User: How can a nanobody grip a surface where greasy side chains, which favor burial, lie among charged ones that are costly to pull away from water? The target is a DivIVA domain-containing protein from Streptosporangiaceae.

Target sequence: MRDRHLVDDVNEPASRYAFDVVMRGYDRHLVHDLLQRVEKTLTGTANELERITPDAIRMAKLKVAFRGYHRSQVDAALLDCVRRLEKA

Starting nanobody: EVQLVESGGGLVQAGESLRLSCAASGSTSGISFTGWYRQPPGKQREGVAAIDRADITSYAESVKGRFAISKANAKNTVYLQMNSLRPEDTAVYYCKVTVNGRDYWGQGTQVTVSS

This is the structural model for those sequences.
């Protein structure tokens, strides 16, 4: 049985995405960092170097960790991020 | 606590290349974002290039196609390959890392490009 785990950062507002922690999922720090850059870009708080594009997300290579976020759930979230960035 | 040492700066002719290195030591496992910044003479510090933990890179428009950032995680080192250098690239180059939302800066390395 898998417990759902929200993107876990006490300094962020309530998370838009929730992921299960599973064996051999995407590295949780990499997922958190990427989603944070997306939110900074969407809210206009990213500087020139922090800004991220839809193509950068599509080309990102998230490493797998012994315990990480469920890959297909993260992939779906990243697709949503791409759609959000393209609408902005 | 993170300490950064830049190296590889120097005096070169326009059109030549340099490779800068930024070696990180201390509590480096939490580095989420590494960037190169530069301060031209008499100007404010500006962003040049960055790489995040997932190897996503970003570049200032003025250096795209000429500069490349990369990292060697086993050495805790980030590189800036600077090709086709121009006199306008003359600056002190600084490495910055972000760890848990806190920024750490190196002392800088001088790059001077003569015409």
């Amino acid at each position: 049985m898998r417990d759902r785990h929200l993107v876990d950062d006490v300094n962020e507002p309530a998370s838009r995405y929730a992921f299960d922690v599973v064996m051999r999922g995407y590295d949780r720090h990499l997922v958190h960092d990427l989603l944070q850059r997306v939110e900074k870009t969407l809210t206009g708080t990213a500087n020139e170097l922090e800004r991220i594009t839809p193509d950068a997300i599509r080309m990102a290579k998230l490493k797998v960790a012994f315990r990480g976020y469920h890959r297909s759930q993260v992939d779906a979230a990243l697709l949503d991020c791409v759609r959000r960035l393209e609408k902005a | 606590e993170v300490q950064l040492v830049e190296s590889g700066g120097g005096l070169v002719q326009a059109g030549e290349s340099l490779r800068l290195s930024c070696a990180a030591s201390g509590s480096t496992s939490g580095i989420s974002f590494t960037g190169w910044y530069r301060q031209p003479p008499g100007k404010q510090r500006e962003g040049v290039a960055a790489i995040d933990r997932a190897d996503i890179t970003s570049y200032a428009e003025s250096v795209k196609g000429r500069f490349a950032i990369s990292k060697a995680n086993a050495k805790n080192t980030v590189y800036l390959q600077m090709n086709s250098l121009r006199p306008e690239d003359t600056a002190v180059y600084y490495c910055k890392v972000t760890v848990n939302g806190r920024d750490y800066w190196g002392q800088g390395t001088q790059v001077t490009v003569s015409s």

Advisor: It has to cover the nonpolar groups while giving partners to any charges it buries. All structures and binding effects here are computed predictions, not measurements. Numbering is sequential along each chain, without an antibody scheme.

Initially, the binder's Phe33, Tyr37, Ala50 and Ser58 surround target Leu49, in a loop. Its Asp52 and Arg53 form salt bridges with Arg37 and Asp33 on a target helix.

User: What happens with serine 32 to tyrosine in CDR1, plus alanine 54 to leucine in CDR2?

Advisor: Computed binding goes up. Tyr32 rests against target Asp33, which serine only grazed. Leu54 extends alanine's contact with target Leu30 to Leu34 and Leu62, plausibly burying more nonpolar surface, although binder Ile56 loosens from target Ile52 and Ala60. Neither mutation can be credited alone, and both enter the parent sequence, the best design so far.

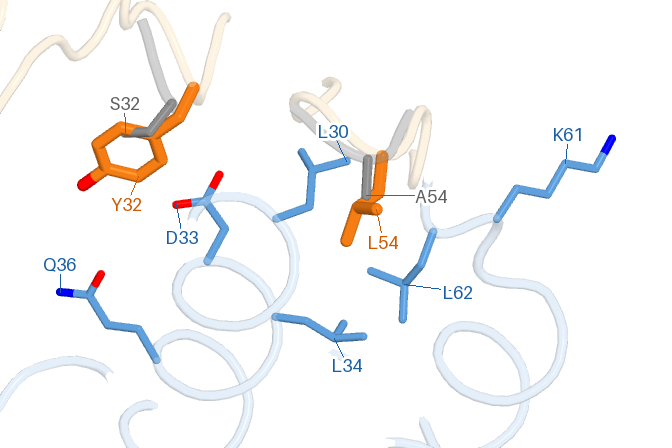
Serine 32 to tyrosine and alanine 54 to leucine near target Asp33, Leu30, Leu34 and Leu62, with old side chains gray, new ones orange and target residues blue. These views use one predicted model apiece and draw its polar contacts as dashes; a bond that most other predictions lack is treated as absent in the text.

User: And leucine 54 to tryptophan?

Advisor: This is predicted to impair binding severely, with no reliable pose for the variant. Leucine fits against three target leucines, and the rigid indole is probably too large for that space.

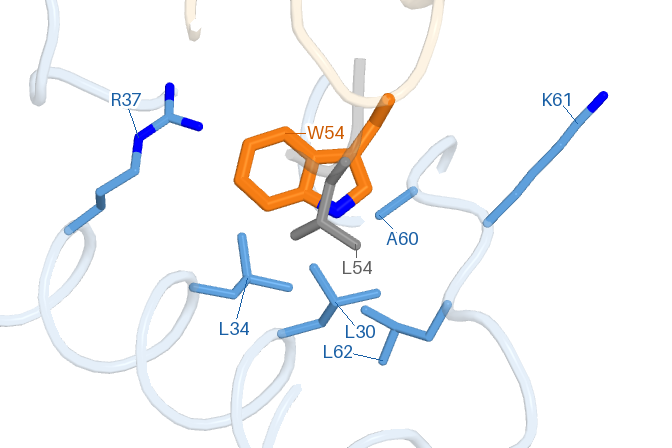
Leucine 54 to tryptophan, near target Leu30, Leu34 and Leu62.

User: What about arginine 53 to valine with serine 58 to asparagine, both in CDR2?

Advisor: Computed binding drops sharply, and the binder's placement is uncertain. Valine cannot keep arginine's salt bridge to target Asp33. Asparagine may also disturb serine's hydrogen bonds to target Arg37 and the Leu49 backbone.

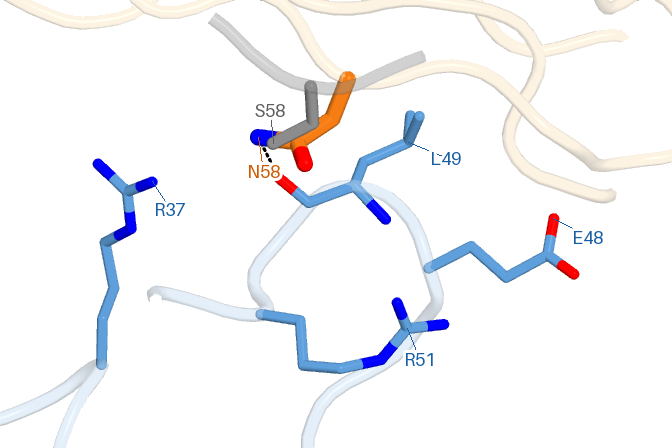
Serine 58 to asparagine, near target Arg37 and Leu49.

User: How does alanine 50 to proline fare with tyrosine 59 to leucine?

Advisor: The pair is predicted to destabilize the complex greatly, leaving no trustworthy pose. In the parent sequence, Ala50 sits against target Leu49, which Tyr59 only brushes. Proline lacks a backbone NH and could distort the strand leading into the CDR2 loop.

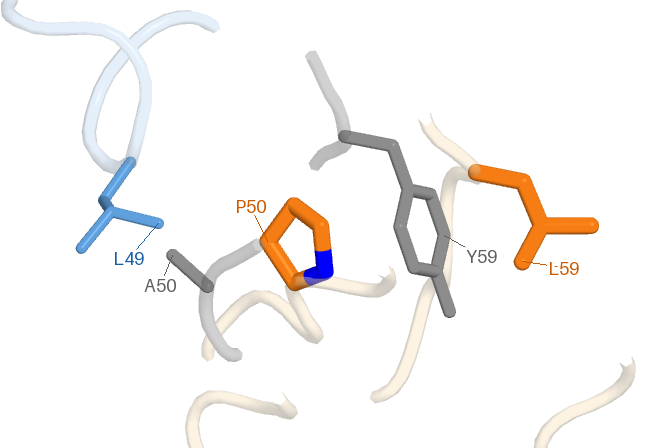
Alanine 50 to proline and tyrosine 59 to leucine, near target Leu49.

User: Next, leucine 54 to aspartate and isoleucine 56 to valine, also in CDR2?

Advisor: Predicted binding falls steeply, and no dependable pose emerges. Aspartate would bring a charge to the target's leucine cluster, a likely penalty. Valine shortens a side chain that already makes only faint contact with the target.

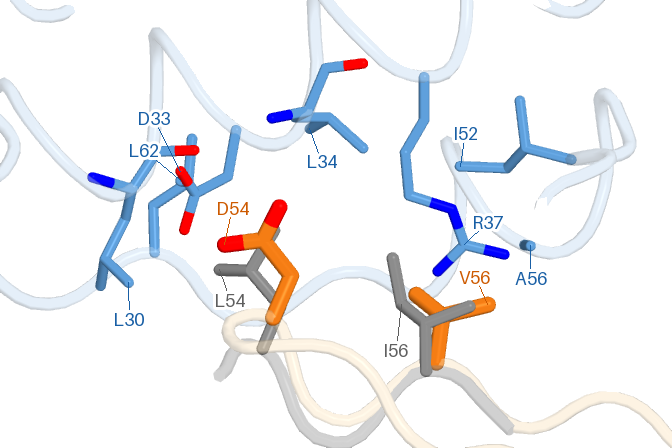
Leucine 54 to aspartate and isoleucine 56 to valine, overlaid on the earlier pose near target Leu30, Leu34 and Ile52.

User: Take leucine 54 to valine with isoleucine 56 to methionine.

Advisor: They are predicted to diminish binding greatly, with the pose unresolved. Both replacements are nonpolar, so greasiness alone seems insufficient. Valine may fit the target's leucines poorly, or methionine may crowd its surroundings.

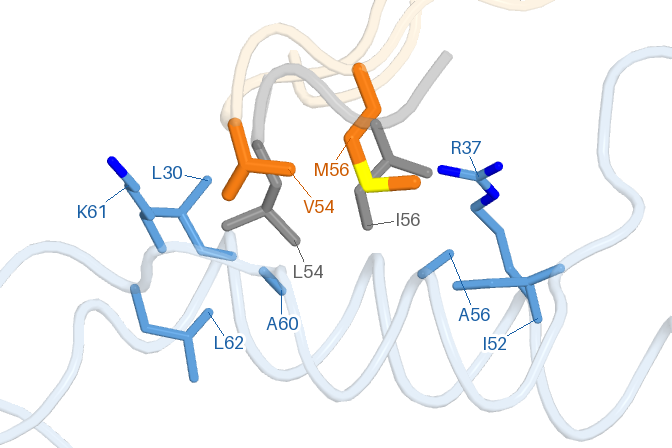
Leucine 54 to valine and isoleucine 56 to methionine, near target Leu30, Ile52 and Leu62.

User: And arginine 53 to histidine with leucine 54 to glutamate?

Advisor: Computed binding goes far down, without a credible pose. Shorter and mostly neutral, histidine is a poor substitute in the salt bridge to target Asp33, while glutamate would put a charge among the target's leucines. Either could be responsible.

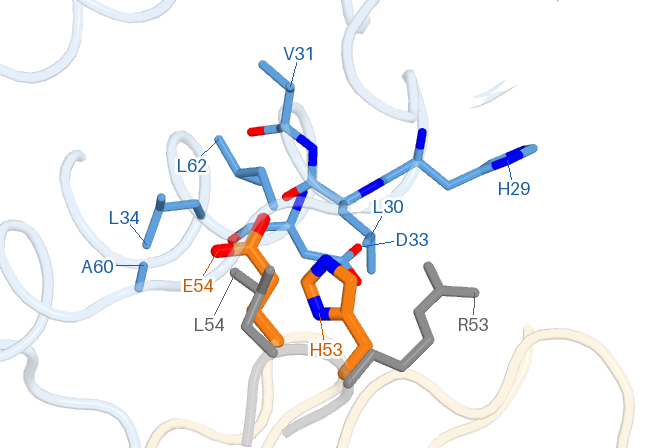
Arginine 53 to histidine and leucine 54 to glutamate, overlaid on the earlier pose near target Asp33, Leu30 and Leu34.

User: What does serine 58 to alanine do alone?

Advisor: It is predicted to impair binding. Alanine still lies against target Leu49, but the hydrogen bonds to that residue's backbone and to target Arg37 disappear. Since only a hydroxyl is removed, those bonds probably contribute.

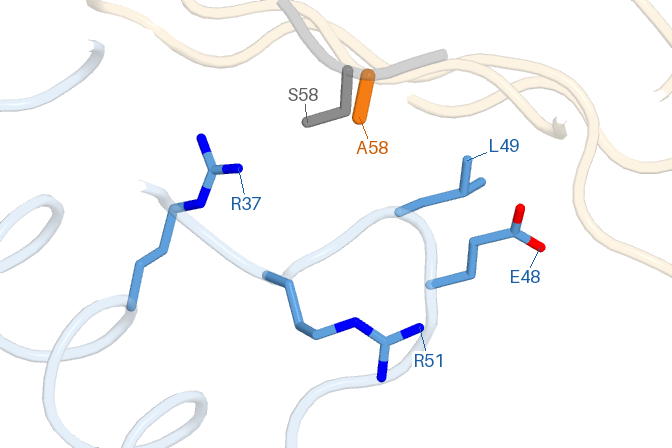
Serine 58 to alanine, near target Arg37 and Leu49.

User: How about tyrosine 32 to glutamine with isoleucine 56 to leucine?

Advisor: Together they are predicted to boost binding. Glutamine's amide hydrogen-bonds to target Asp33, where tyrosine simply leaned against it. Leu56 settles onto target Ala60, replacing isoleucine's glancing contacts with Leu34, Arg37, Ile52, Ala56 and Ala60. Either change could help, and both join the parent sequence.

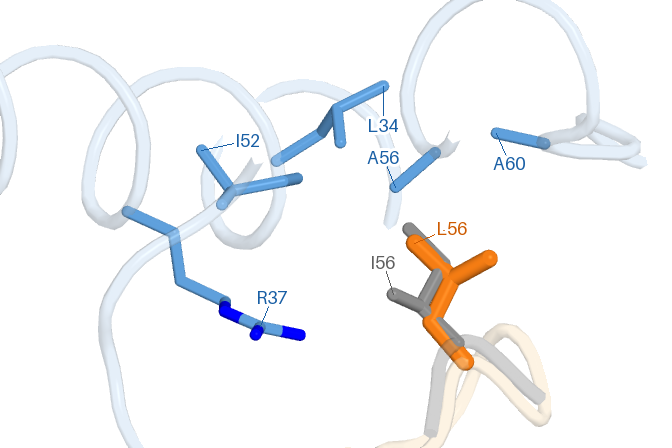
Isoleucine 56 to leucine, near target Ile52, Ala56 and Ala60.

User: And phenylalanine 33 to methionine, in CDR1?

Advisor: The mutation is predicted to stabilize the complex. Phenylalanine lies against target Leu49 and Glu50, whereas methionine keeps Glu50 and trades Leu49 for Arg37. Its flexible chain may follow the carbon stems of these charged residues better than a ring can. Met33 is carried forward.

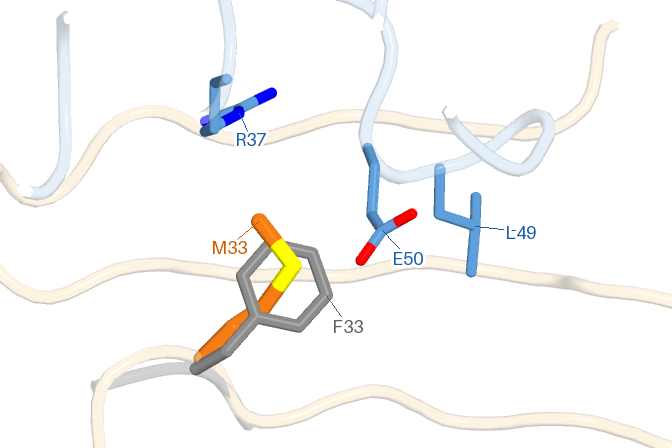
Phenylalanine 33 to methionine, near target Arg37, Leu49 and Glu50.

User: What comes of alanine 50 to tryptophan with serine 58 to tyrosine?

Advisor: A large loss of binding is predicted, and the pose is doubtful. Both small residues touch target Leu49, so two aromatic rings would likely crowd it. Serine's hydrogen bond to its backbone is also at risk.

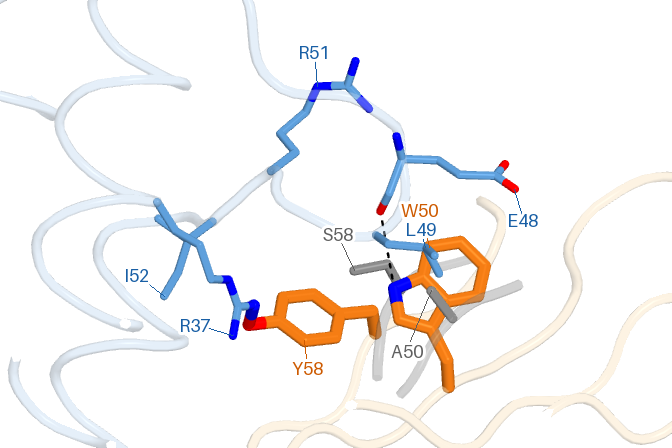
Alanine 50 to tryptophan and serine 58 to tyrosine, near target Leu49.

User: What about methionine 33 to phenylalanine with leucine 56 to isoleucine?

Advisor: Computed binding goes down. Both starting residues return with their earlier contacts: Phe33 leaves target Arg37 for Leu49, and Ile56 merely skims target Ala60 and its neighbors. This agrees with methionine's earlier gain but does not isolate leucine's contribution.

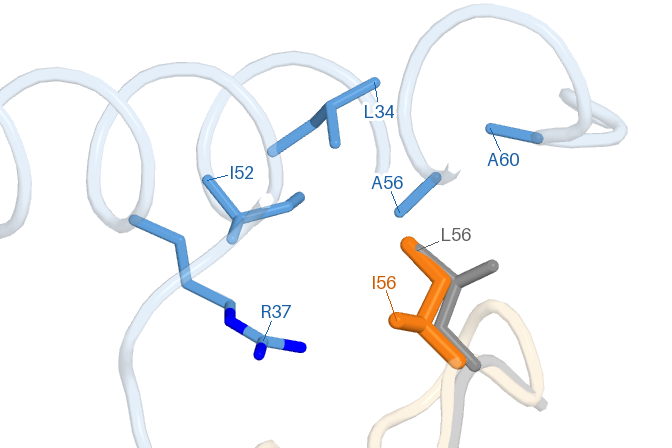
Leucine 56 to isoleucine, near target Ile52 and Ala60.

User: And lysine 96 to tyrosine, in CDR3?

Advisor: Predicted binding is essentially unchanged. Lysine only grazes target Asn47, while tyrosine reaches target Leu49. The contacts do not explain why this brings no gain, and the parent sequence keeps Lys96.

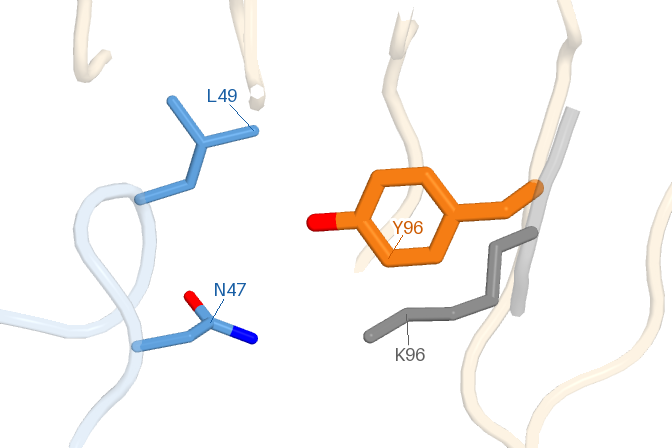
Lysine 96 to tyrosine, near target Asn47 and Leu49.

User: How does glutamine 32 to tyrosine fare with alanine 50 to arginine?

Advisor: This variant is predicted to destabilize the complex severely and has no convincing pose. Glutamine's hydrogen bond to target Asp33 would go, but an earlier parent sequence accommodates Tyr32. The likelier cause is a long, charged arginine beside target Leu49.

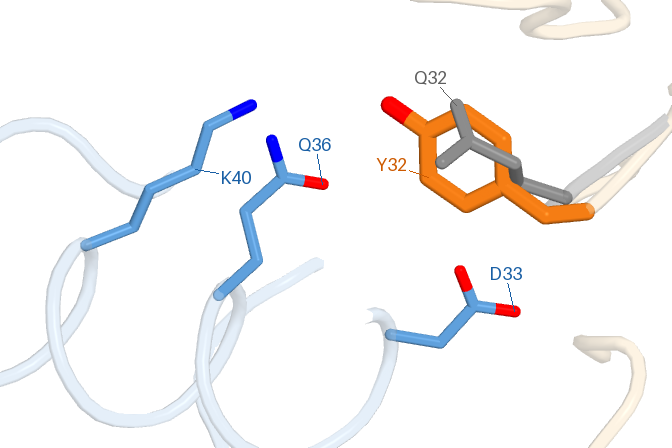
Glutamine 32 to tyrosine, overlaid on the earlier pose near target Asp33 and Gln36.

User: What about leucine 54 to serine?

Advisor: Computed binding plunges. Leucine's packing against target Leu30, Leu34 and Leu62 gives way to faint contacts with Leu30, Lys61 and Leu62. A small polar residue apparently leaves this hydrophobic patch poorly covered.

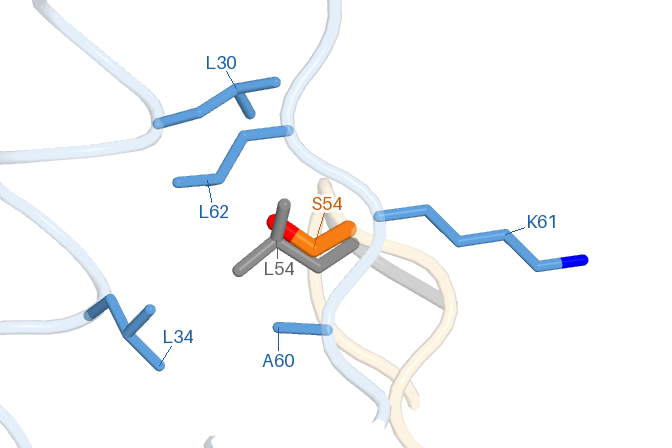
Leucine 54 to serine, near target Leu30, Leu34 and Leu62.

User: And methionine 33 to alanine with serine 58 to tyrosine?

Advisor: These are predicted to diminish binding substantially. Tyr58 hydrogen-bonds to target Arg37 and lies against Arg37, Leu49, Glu50 and Arg51, while binder Glu61 gains a backbone hydrogen bond with target Glu48. However, Ala33 gives up target Glu50 and scarcely reaches Arg37. The hydrogen bonds from binder position 58 to the Leu49 backbone and from Gln32 to target Asp33 also vanish. These losses seem to outweigh the new contacts.

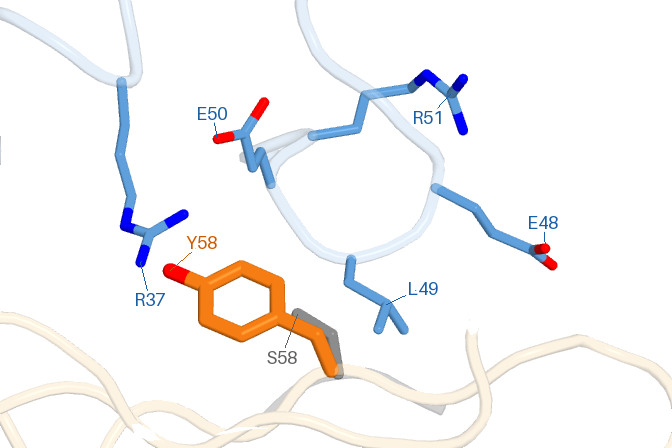
Serine 58 to tyrosine, near target Arg37, Leu49, Glu50 and Arg51.

User: What happens with leucine 56 to aspartate and serine 58 to lysine?

Advisor: Predicted binding goes down heavily, and the pose cannot be trusted. Aspartate would replace a nonpolar contact on target Ala60 with a charge. Lysine would probably lose serine's bond to the target's Leu49 backbone and could repel its Arg37.

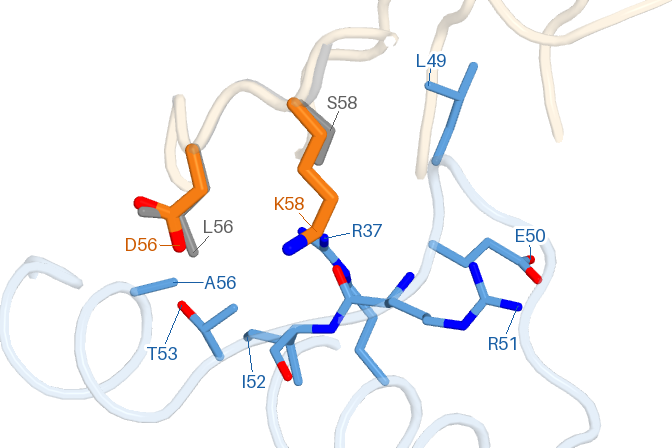
Leucine 56 to aspartate and serine 58 to lysine, overlaid on the earlier pose near target Arg37, Leu49 and Ile52.

User: Which design comes out best, and what does this target want?

Advisor: The best carries serine 32 to glutamine, phenylalanine 33 to methionine, alanine 54 to leucine and isoleucine 56 to leucine. It is predicted to bind far better than the start, with a confidently modelled interface.

Final nanobody: EVQLVESGGGLVQAGESLRLSCAASGSTSGIQMTGWYRQPPGKQREGVAAIDRLDLTSYAESVKGRFAISKANAKNTVYLQMNSLRPEDTAVYYCKVTVNGRDYWGQGTQVTVSS

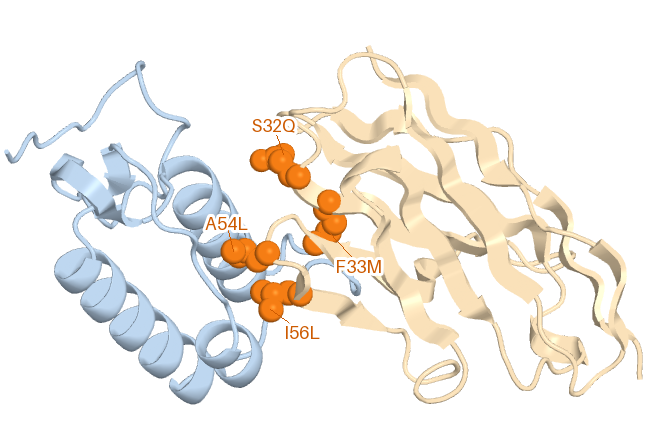
The whole final complex, with the target pale blue, the binder pale orange and side chains that differ from the start as orange spheres.

The predictions favor leucine at binder position 54, covering target Leu30, Leu34 and Leu62, and flexible methionine at 33, against target Arg37 and Glu50. Around target Leu49, they favor small Ala50 and the hydroxyl of Ser58, alongside framework Tyr37. Gln32, bonding to target Asp33, and Leu56, resting on target Ala60, are supported only jointly. The best design also retains the salt bridges from binder Asp52 to target Arg37 and from binder Arg53 to target Asp33.

The predictions argue against tryptophan or serine at binder position 54 and alanine at 58. Less certainly, since these come only in pairs, they discourage acidic residues at 54 or 56, larger residues at 50 or 58, proline at 50 and replacing Arg53.